The surface of the bacterial ribosomal silencing factor RsfS that this antibody Fv covers spans one face of a helix, a neighbouring strand and the loops on either side of that strand. It mixes acidic side chains with nonpolar and aromatic ones, and includes an arginine and a stretch of accessible backbone.

Target sequence: MRLDEKLQIIKKIIEDKKGQDIKILDLRELSTVCDVFVICSVDIPLQARAIADEIDYQLSDRGEYPVSVEGYEGSEWLLMDYGDVVVHIFTHSARVFYDLDRLWADAPEFCLV

Starting Fv: VH: QVQLQESGPGLVKPSETLSLTCTVSGFSVGSMDWHWVRQAPGKGLEWLGVIYQSETTDYNTPFTSRLTISVDTSKNQFSLKLSSVTAADTAVYYCARSLLVAFDHWGQGTLVTVSS VL: EIVLTQSPDFQSVTPKEKVTITCRASQSIDNYVHWYQQKPDQSPKLLIKHAKRLQSGIPSRFSGSGSGTDFTLTINSLEAEDAATYYCQQSFEMPYTFGQGTKLEIK

All structures and effects on binding described here are inferred by computation, and none is measured. Residues are numbered sequentially along each chain, without an antibody numbering scheme. Binder residues are labelled VH or VL, and the template is the best design so far, to which each trial is compared.

Trial 1 makes the change VH p.Leu100Tyr in CDR-H3 and gives a large predicted loss. The leucine rests against target Asp56, Val69 and Tyr72, bridging helix, strand and loop, whereas the tyrosine variant cannot be placed reliably on the target. One possible reason is that this partly nonpolar site has no suitable place for the hydroxyl at the tip of the ring.

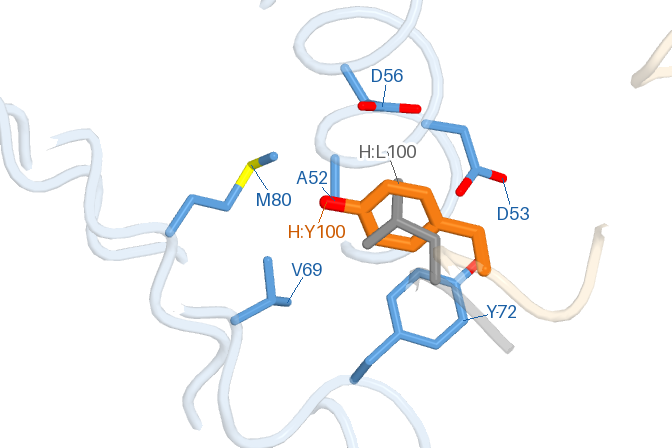
VH p.Leu100Tyr is shown with the old side chain in gray, the new one in orange, and target residues including Asp56, Val69 and Tyr72 in blue. Throughout, dashed lines are the polar contacts of just the one model drawn; the text goes by what most predictions agree on, which may be fewer bonds.

In trial 2, VL p.Tyr32His in CDR-L1 is predicted to be very harmful. The tyrosine lies against Leu46 and Arg49 on the target helix, and with histidine no dependable binding arrangement emerges. A smaller, more polar ring may cover those side chains poorly.

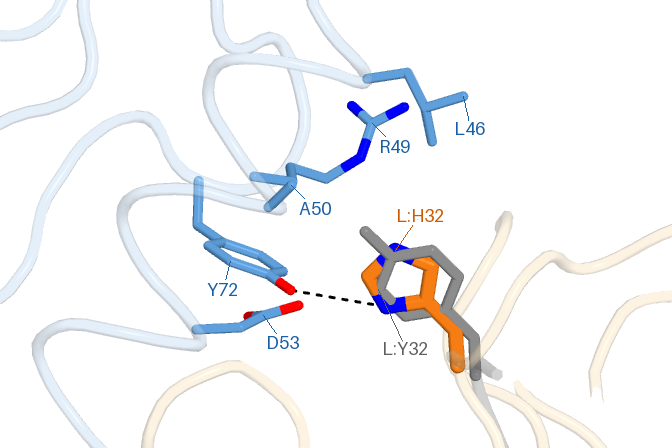
VL p.Tyr32His is shown with target Leu46, Arg49 and Asp53.

Trial 3, VL p.His50Asp in CDR-L2, is expected to hurt considerably. The histidine sits against target Asp53, while the position of the variant on the target is uncertain. Repulsion between the new carboxylate and that aspartate is a plausible cause.

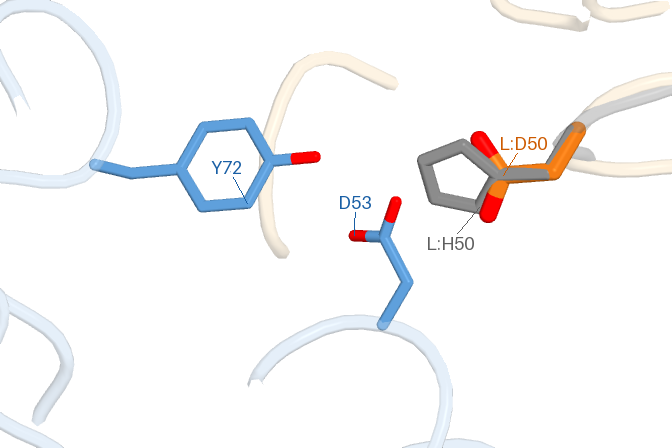
VL p.His50Asp is overlaid on the template's pose, beside target Asp53 and Tyr72.

Trial 4 introduces VH p.Ser31Asn in CDR-H1, which is predicted to be helpful. The serine forms a hydrogen bond to target Ser68 through its backbone. Asparagine keeps that bond, packs against Ser68 and adds a hydrogen bond to the backbone of target Val67, suggesting that its amide reaches a part of the strand that serine cannot. This variant becomes the template.

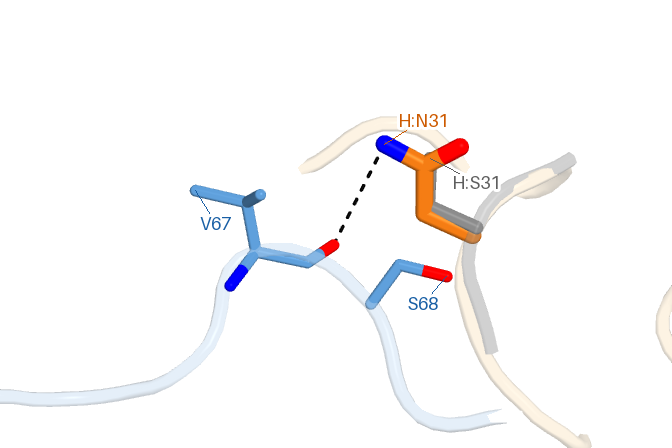
VH p.Ser31Asn is shown next to target Val67 and Ser68.

With VL p.Arg53Pro in CDR-L2, the design in trial 5 is much less likely to bind, by the model. The arginine forms a salt bridge with target Glu54 and leans on Tyr57; the proline variant yields no trustworthy complex. Proline offers neither charge nor reach, and it may also distort the loop.

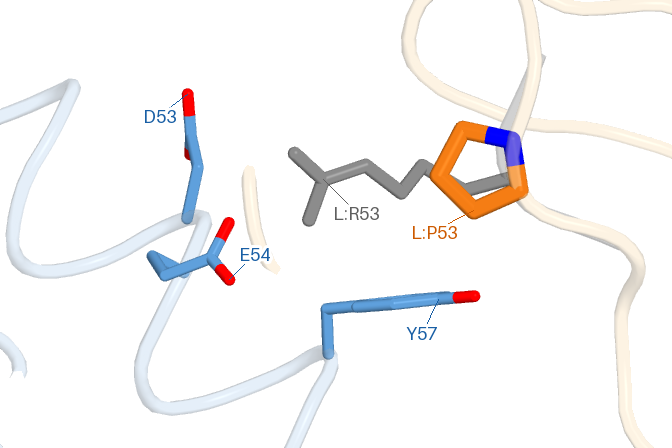
VL p.Arg53Pro is superimposed on the template's pose, with target Asp53, Glu54 and Tyr57.

Trial 6 tests VH p.Leu99Arg in CDR-H3, and the predicted loss is large. The leucine contacts target Pro66. Arginine retains that contact, reaches target Tyr65 and forms a salt bridge with Asp56. However, VH Phe27 leaves target Val67, and VH Asn31 loses its hydrogen bonds to Val67 and Ser68. The new charge pair appears to come at the cost of CDR-H1's hold on the strand.

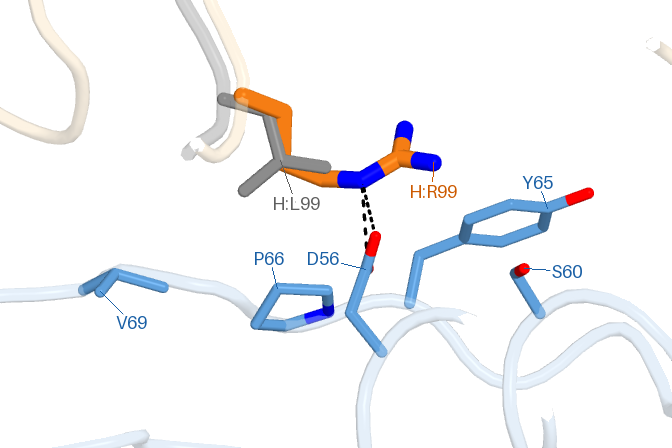
VH p.Leu99Arg is shown among target Asp56, Tyr65 and Pro66.

In trial 7, VH p.Asn31Thr is expected to hurt badly. The asparagine hydrogen-bonds to target Val67 and Ser68, but the threonine variant has no well-defined placement. Threonine is shorter and branches close to the backbone, so it may both miss the Val67 backbone and crowd the strand.

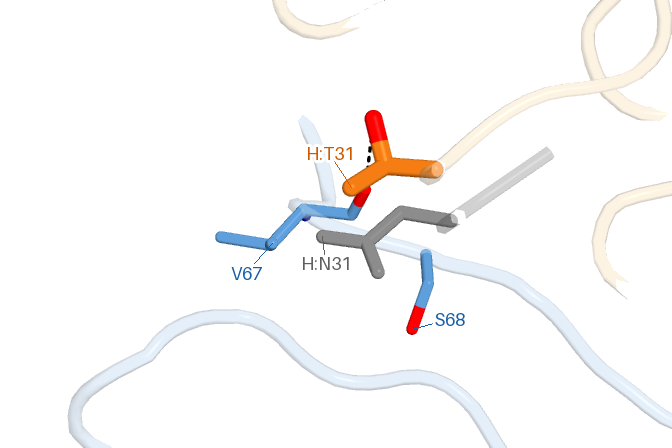
VH p.Asn31Thr is drawn beside target Val67 and Ser68.

Trial 8, VH p.Phe27Ile in CDR-H1, is predicted to be strongly harmful. Phenylalanine rests on target Val67, and with isoleucine the complex is too uncertain to assign contacts. Both side chains are nonpolar, so the ring's shape probably matters, either for reaching the valine or for supporting its own loop.

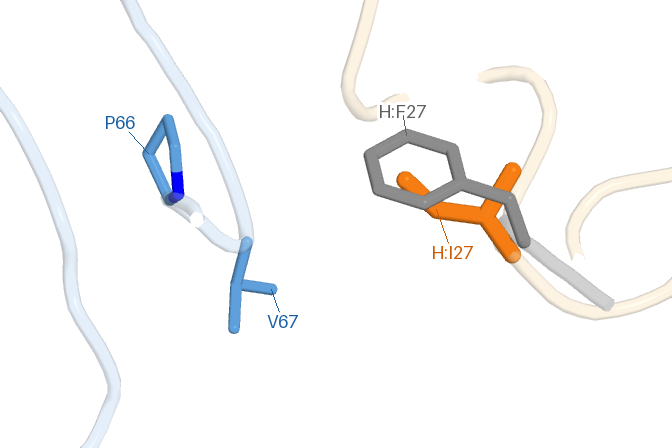
VH p.Phe27Ile is shown with target Pro66 and Val67.

VH p.Leu100Ser, in trial 9, brings a large predicted loss. In place of the leucine's packing against target Asp56, Val69 and Tyr72, there is no reliable bound structure. A small polar side chain presumably leaves this site unfilled, and, like tyrosine, it brings a hydroxyl to a position that had none.

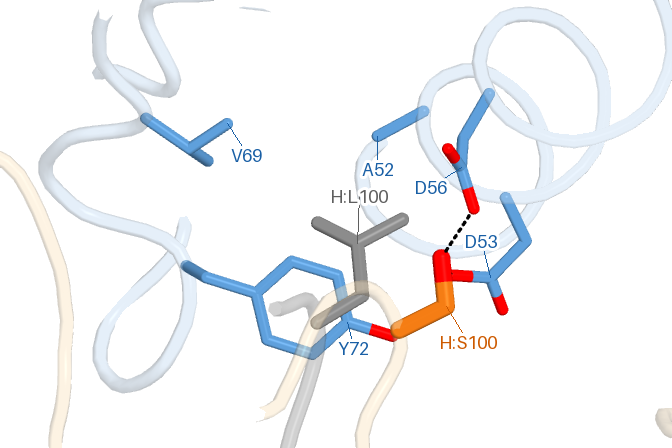
VH p.Leu100Ser is shown with target Asp56, Val69 and Tyr72.

Trial 10 makes the change VL p.Phe92Leu in CDR-L3, and the design is more likely to bind, by the model. The phenylalanine has no consistent contact with the target. With leucine, the backbones of both VL Leu92 and VL Ser91 hydrogen-bond to target Arg49, and VL His50 gains a hydrogen bond to target Asp53. The smaller side chain may let the loop settle against the helix, outweighing a new approach of like charges between VH Asp33 and target Glu73. The change is carried forward.

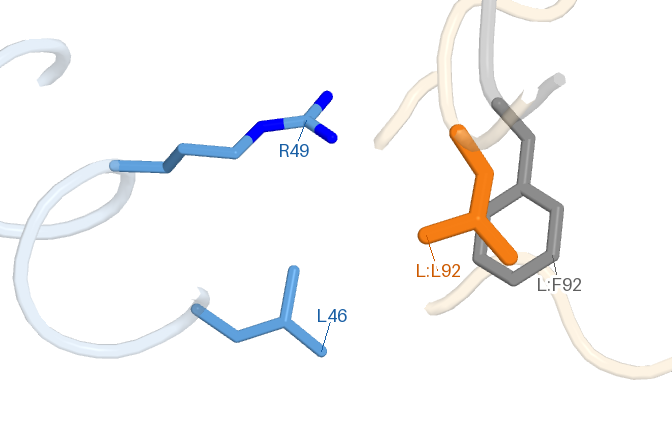
VL p.Phe92Leu is drawn near target Leu46 and Arg49.

In trial 11, VH p.Asn31Tyr is predicted to be very harmful. In the current template the asparagine bonds to target Val67 and Ser68 and also pairs backbone to backbone with Val69. The tyrosine variant cannot be positioned with confidence, perhaps because its ring is too bulky for so close an approach to the strand.

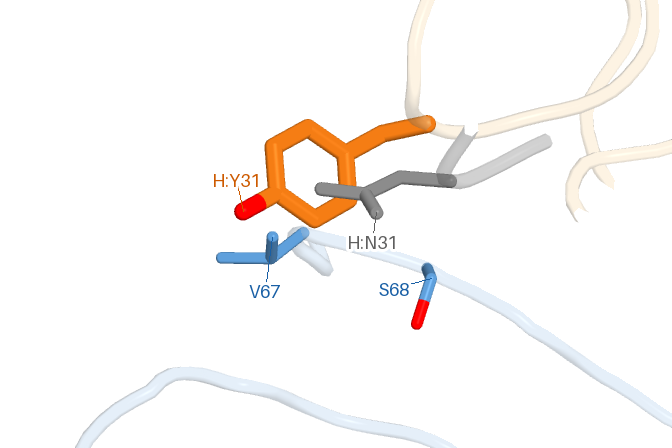
VH p.Asn31Tyr is shown alongside target Val67 and Ser68.

Trial 12 tests VH p.Val101Gly in CDR-H3 and gives a predicted gain. Valine packs against target Tyr72 and Glu73, which glycine only grazes, but contacts appear elsewhere. The backbone of VH Leu100 hydrogen-bonds to target Tyr72, VL Leu92 meets target Leu46, and VL Met94 meets target Glu73. VH Asp33 is no longer close to Glu73, although VL His50 loses its bond to target Asp53. Removing the side chain seems to give neighbouring residues room to fit, and this variant becomes the template.

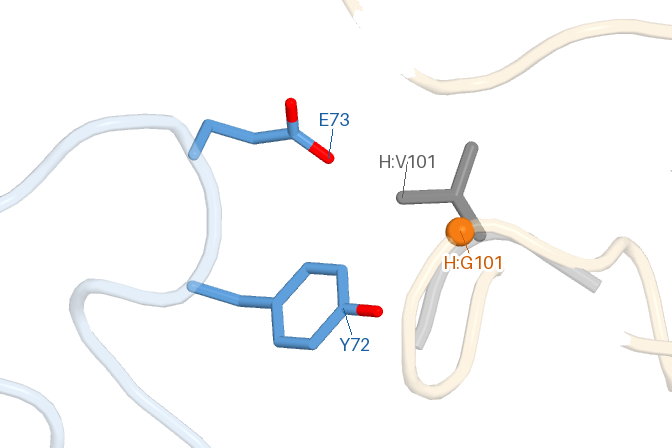
VH p.Val101Gly is shown with target Tyr72 and Glu73.

Trial 13, VH p.Gly101Tyr, is expected to hurt. Where glycine makes little contact, tyrosine packs against target Tyr72 and Glu73 and hydrogen-bonds to the latter, and nearby binder residues add contacts with target Asp53 and Asp56. Yet VH Leu100 loses its backbone bond to Tyr72, VL Leu92 leaves target Leu46, and VH Met32 leaves target Ser68. Bulk here apparently costs more in the surrounding fit than it returns in direct contact.

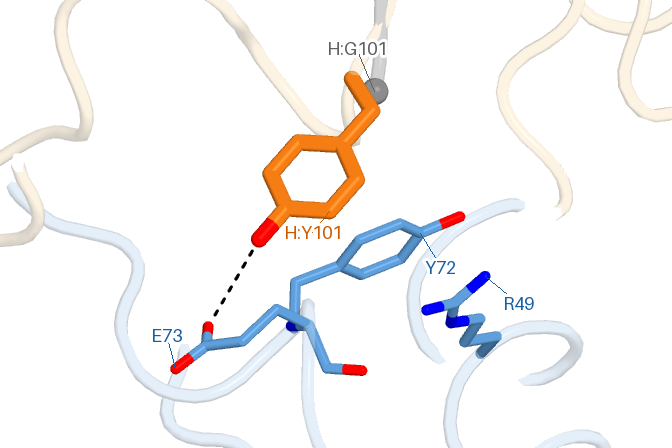
VH p.Gly101Tyr is drawn among target Arg49, Tyr72 and Glu73.

In trial 14, VH p.Tyr52Asn in CDR-H2 is predicted to be harmless, with no clear benefit. The tyrosine lies against target Glu73, whereas asparagine makes no lasting contact. VH Leu100 replaces VH Met32 against target Val69, VH Asn31 loses its bond to target Val67, and VL Leu92 parts from target Leu46. The contacts do not explain why these losses cost so little. The template keeps tyrosine.

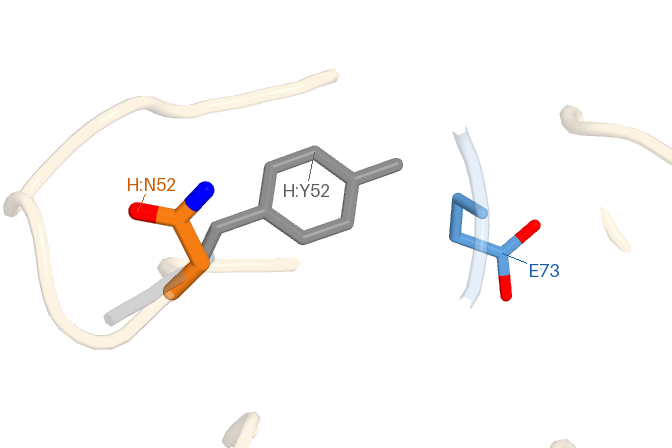
VH p.Tyr52Asn is shown beside target Glu73.

With VL p.Arg53Lys, the design in trial 15 is about as likely to bind as the template, by the model. Lysine keeps the contact with target Tyr57 and moves the salt bridge from Glu54 to Asp61, while VL Leu92 loses touch with target Leu46. A long, positively charged side chain seems sufficient here, with either acid as its partner. The arginine is retained.

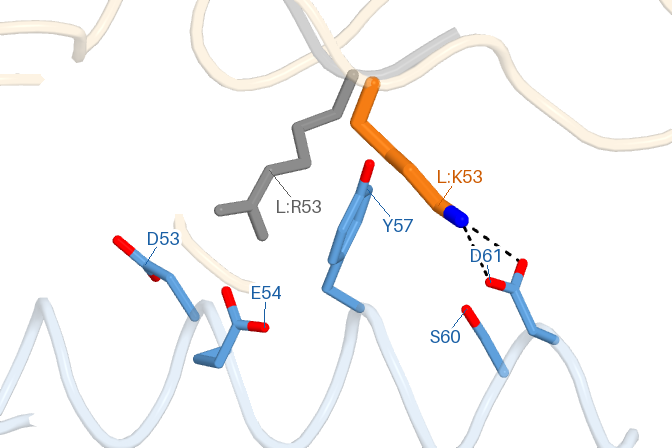
VL p.Arg53Lys is shown with target Glu54, Tyr57 and Asp61.

Trial 16 introduces VL p.Tyr32Leu, for a predicted loss. The tyrosine's packing against target Leu46 and Arg49 gives way to glancing contact with those residues and with Asp53 and Tyr72. Together with the histidine result, this suggests that the position needs a large aromatic side chain to cover the helix.

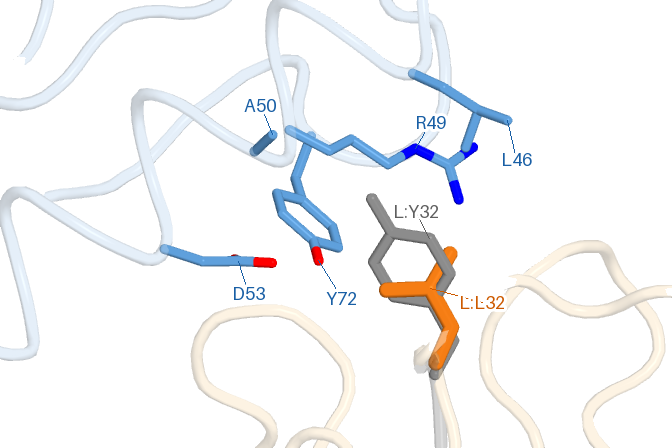
VL p.Tyr32Leu is drawn with target Leu46, Arg49, Asp53 and Tyr72.

In trial 17, VH p.Leu100Phe is expected neither to help nor to hurt. Phenylalanine preserves the leucine's packing against target Asp56 and Tyr72 and its backbone bond to Tyr72, and also reaches Ala52, Pro66, Val69 and Met80. Tolerance of this ring points to the hydroxyl as the difficulty with tyrosine, although that trial used a different template. Leucine stays in place.

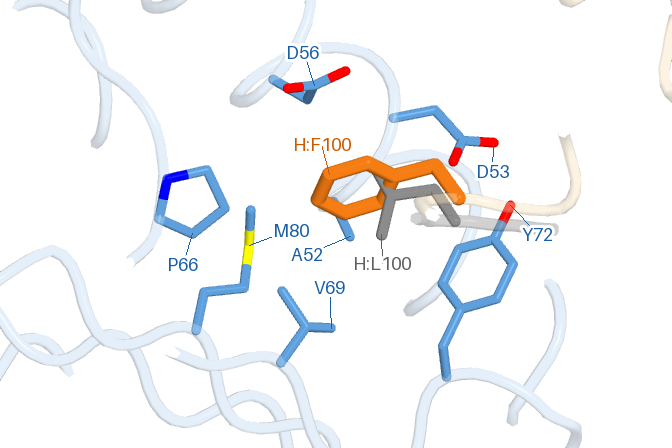
VH p.Leu100Phe is shown among target Ala52, Asp56, Pro66, Val69, Tyr72 and Met80.

Trial 18, VL p.Ser91Trp in CDR-L3, is predicted to be harmful. Tryptophan keeps the serine's backbone bond to target Arg49 and adds packing against Tyr72, and VL His50 regains its bond to target Asp53. However, VL Met94 and VL Tyr96 lose interactions with target Glu73, VH Asp33 comes close to that like charge, and VH Asn31 loses its bond to target Val67. The large indole probably disturbs the fit around the target loop, and the change is not kept.

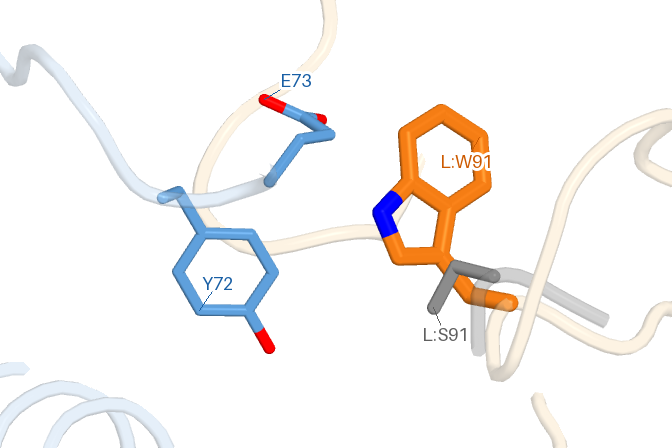
VL p.Ser91Trp is shown next to target Tyr72 and Glu73.

The best design overall is the template from trial 12, which combines VH p.Ser31Asn, VH p.Val101Gly and VL p.Phe92Leu. By the model, it is far more likely to bind than the starting Fv, and confidence in its predicted interface is moderate.

Final Fv: VH: QVQLQESGPGLVKPSETLSLTCTVSGFSVGNMDWHWVRQAPGKGLEWLGVIYQSETTDYNTPFTSRLTISVDTSKNQFSLKLSSVTAADTAVYYCARSLLGAFDHWGQGTLVTVSS VL: EIVLTQSPDFQSVTPKEKVTITCRASQSIDNYVHWYQQKPDQSPKLLIKHAKRLQSGIPSRFSGSGSGTDFTLTINSLEAEDAATYYCQQSLEMPYTFGQGTKLEIK

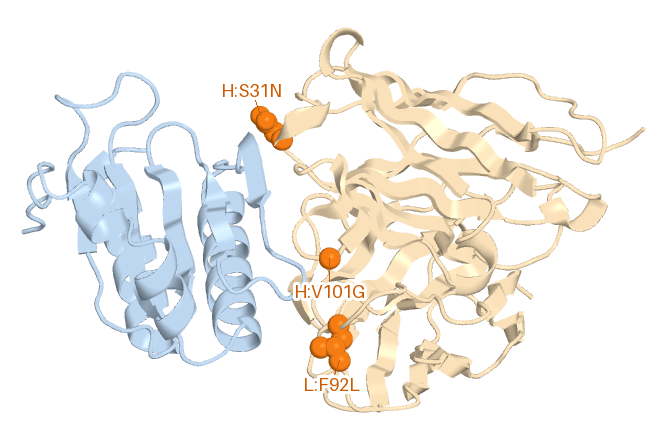
The whole final complex is shown with the target in pale blue, the binder in pale orange and the side chains that differ from the start as orange spheres.

Along the target strand, the predictions favor a phenylalanine ring at VH 27 against Val67 and an asparagine at VH 31 bonded to Val67 and Ser68. In CDR-H3 they favor leucine over arginine at VH 99, a sizeable nonpolar residue such as leucine or phenylalanine at VH 100, and glycine at VH 101. On the target helix, they favor tyrosine at VL 32 over Leu46 and Arg49, histidine rather than an acid at VL 50 beside Asp53, and arginine or lysine at VL 53. Serine at VL 91 and leucine at VL 92 are preferred to the aromatic residues tried there, and both present their backbones to target Arg49. VH 52 accepts tyrosine or asparagine. VH Met32, VH Gln53, VL Lys49, VL Met94 and VL Tyr96 also contribute to the modelled interface, but their preferences are untested.

The predictions disfavor proline at VL 53, threonine or tyrosine at VH 31, serine or tyrosine at VH 100, and bulk at VH 101 or VL 91 near target Tyr72 and Glu73. More generally, they favor side chains that let the binder's loops form backbone-mediated hydrogen bonds with this surface over larger ones that gain contacts at their neighbours' expense.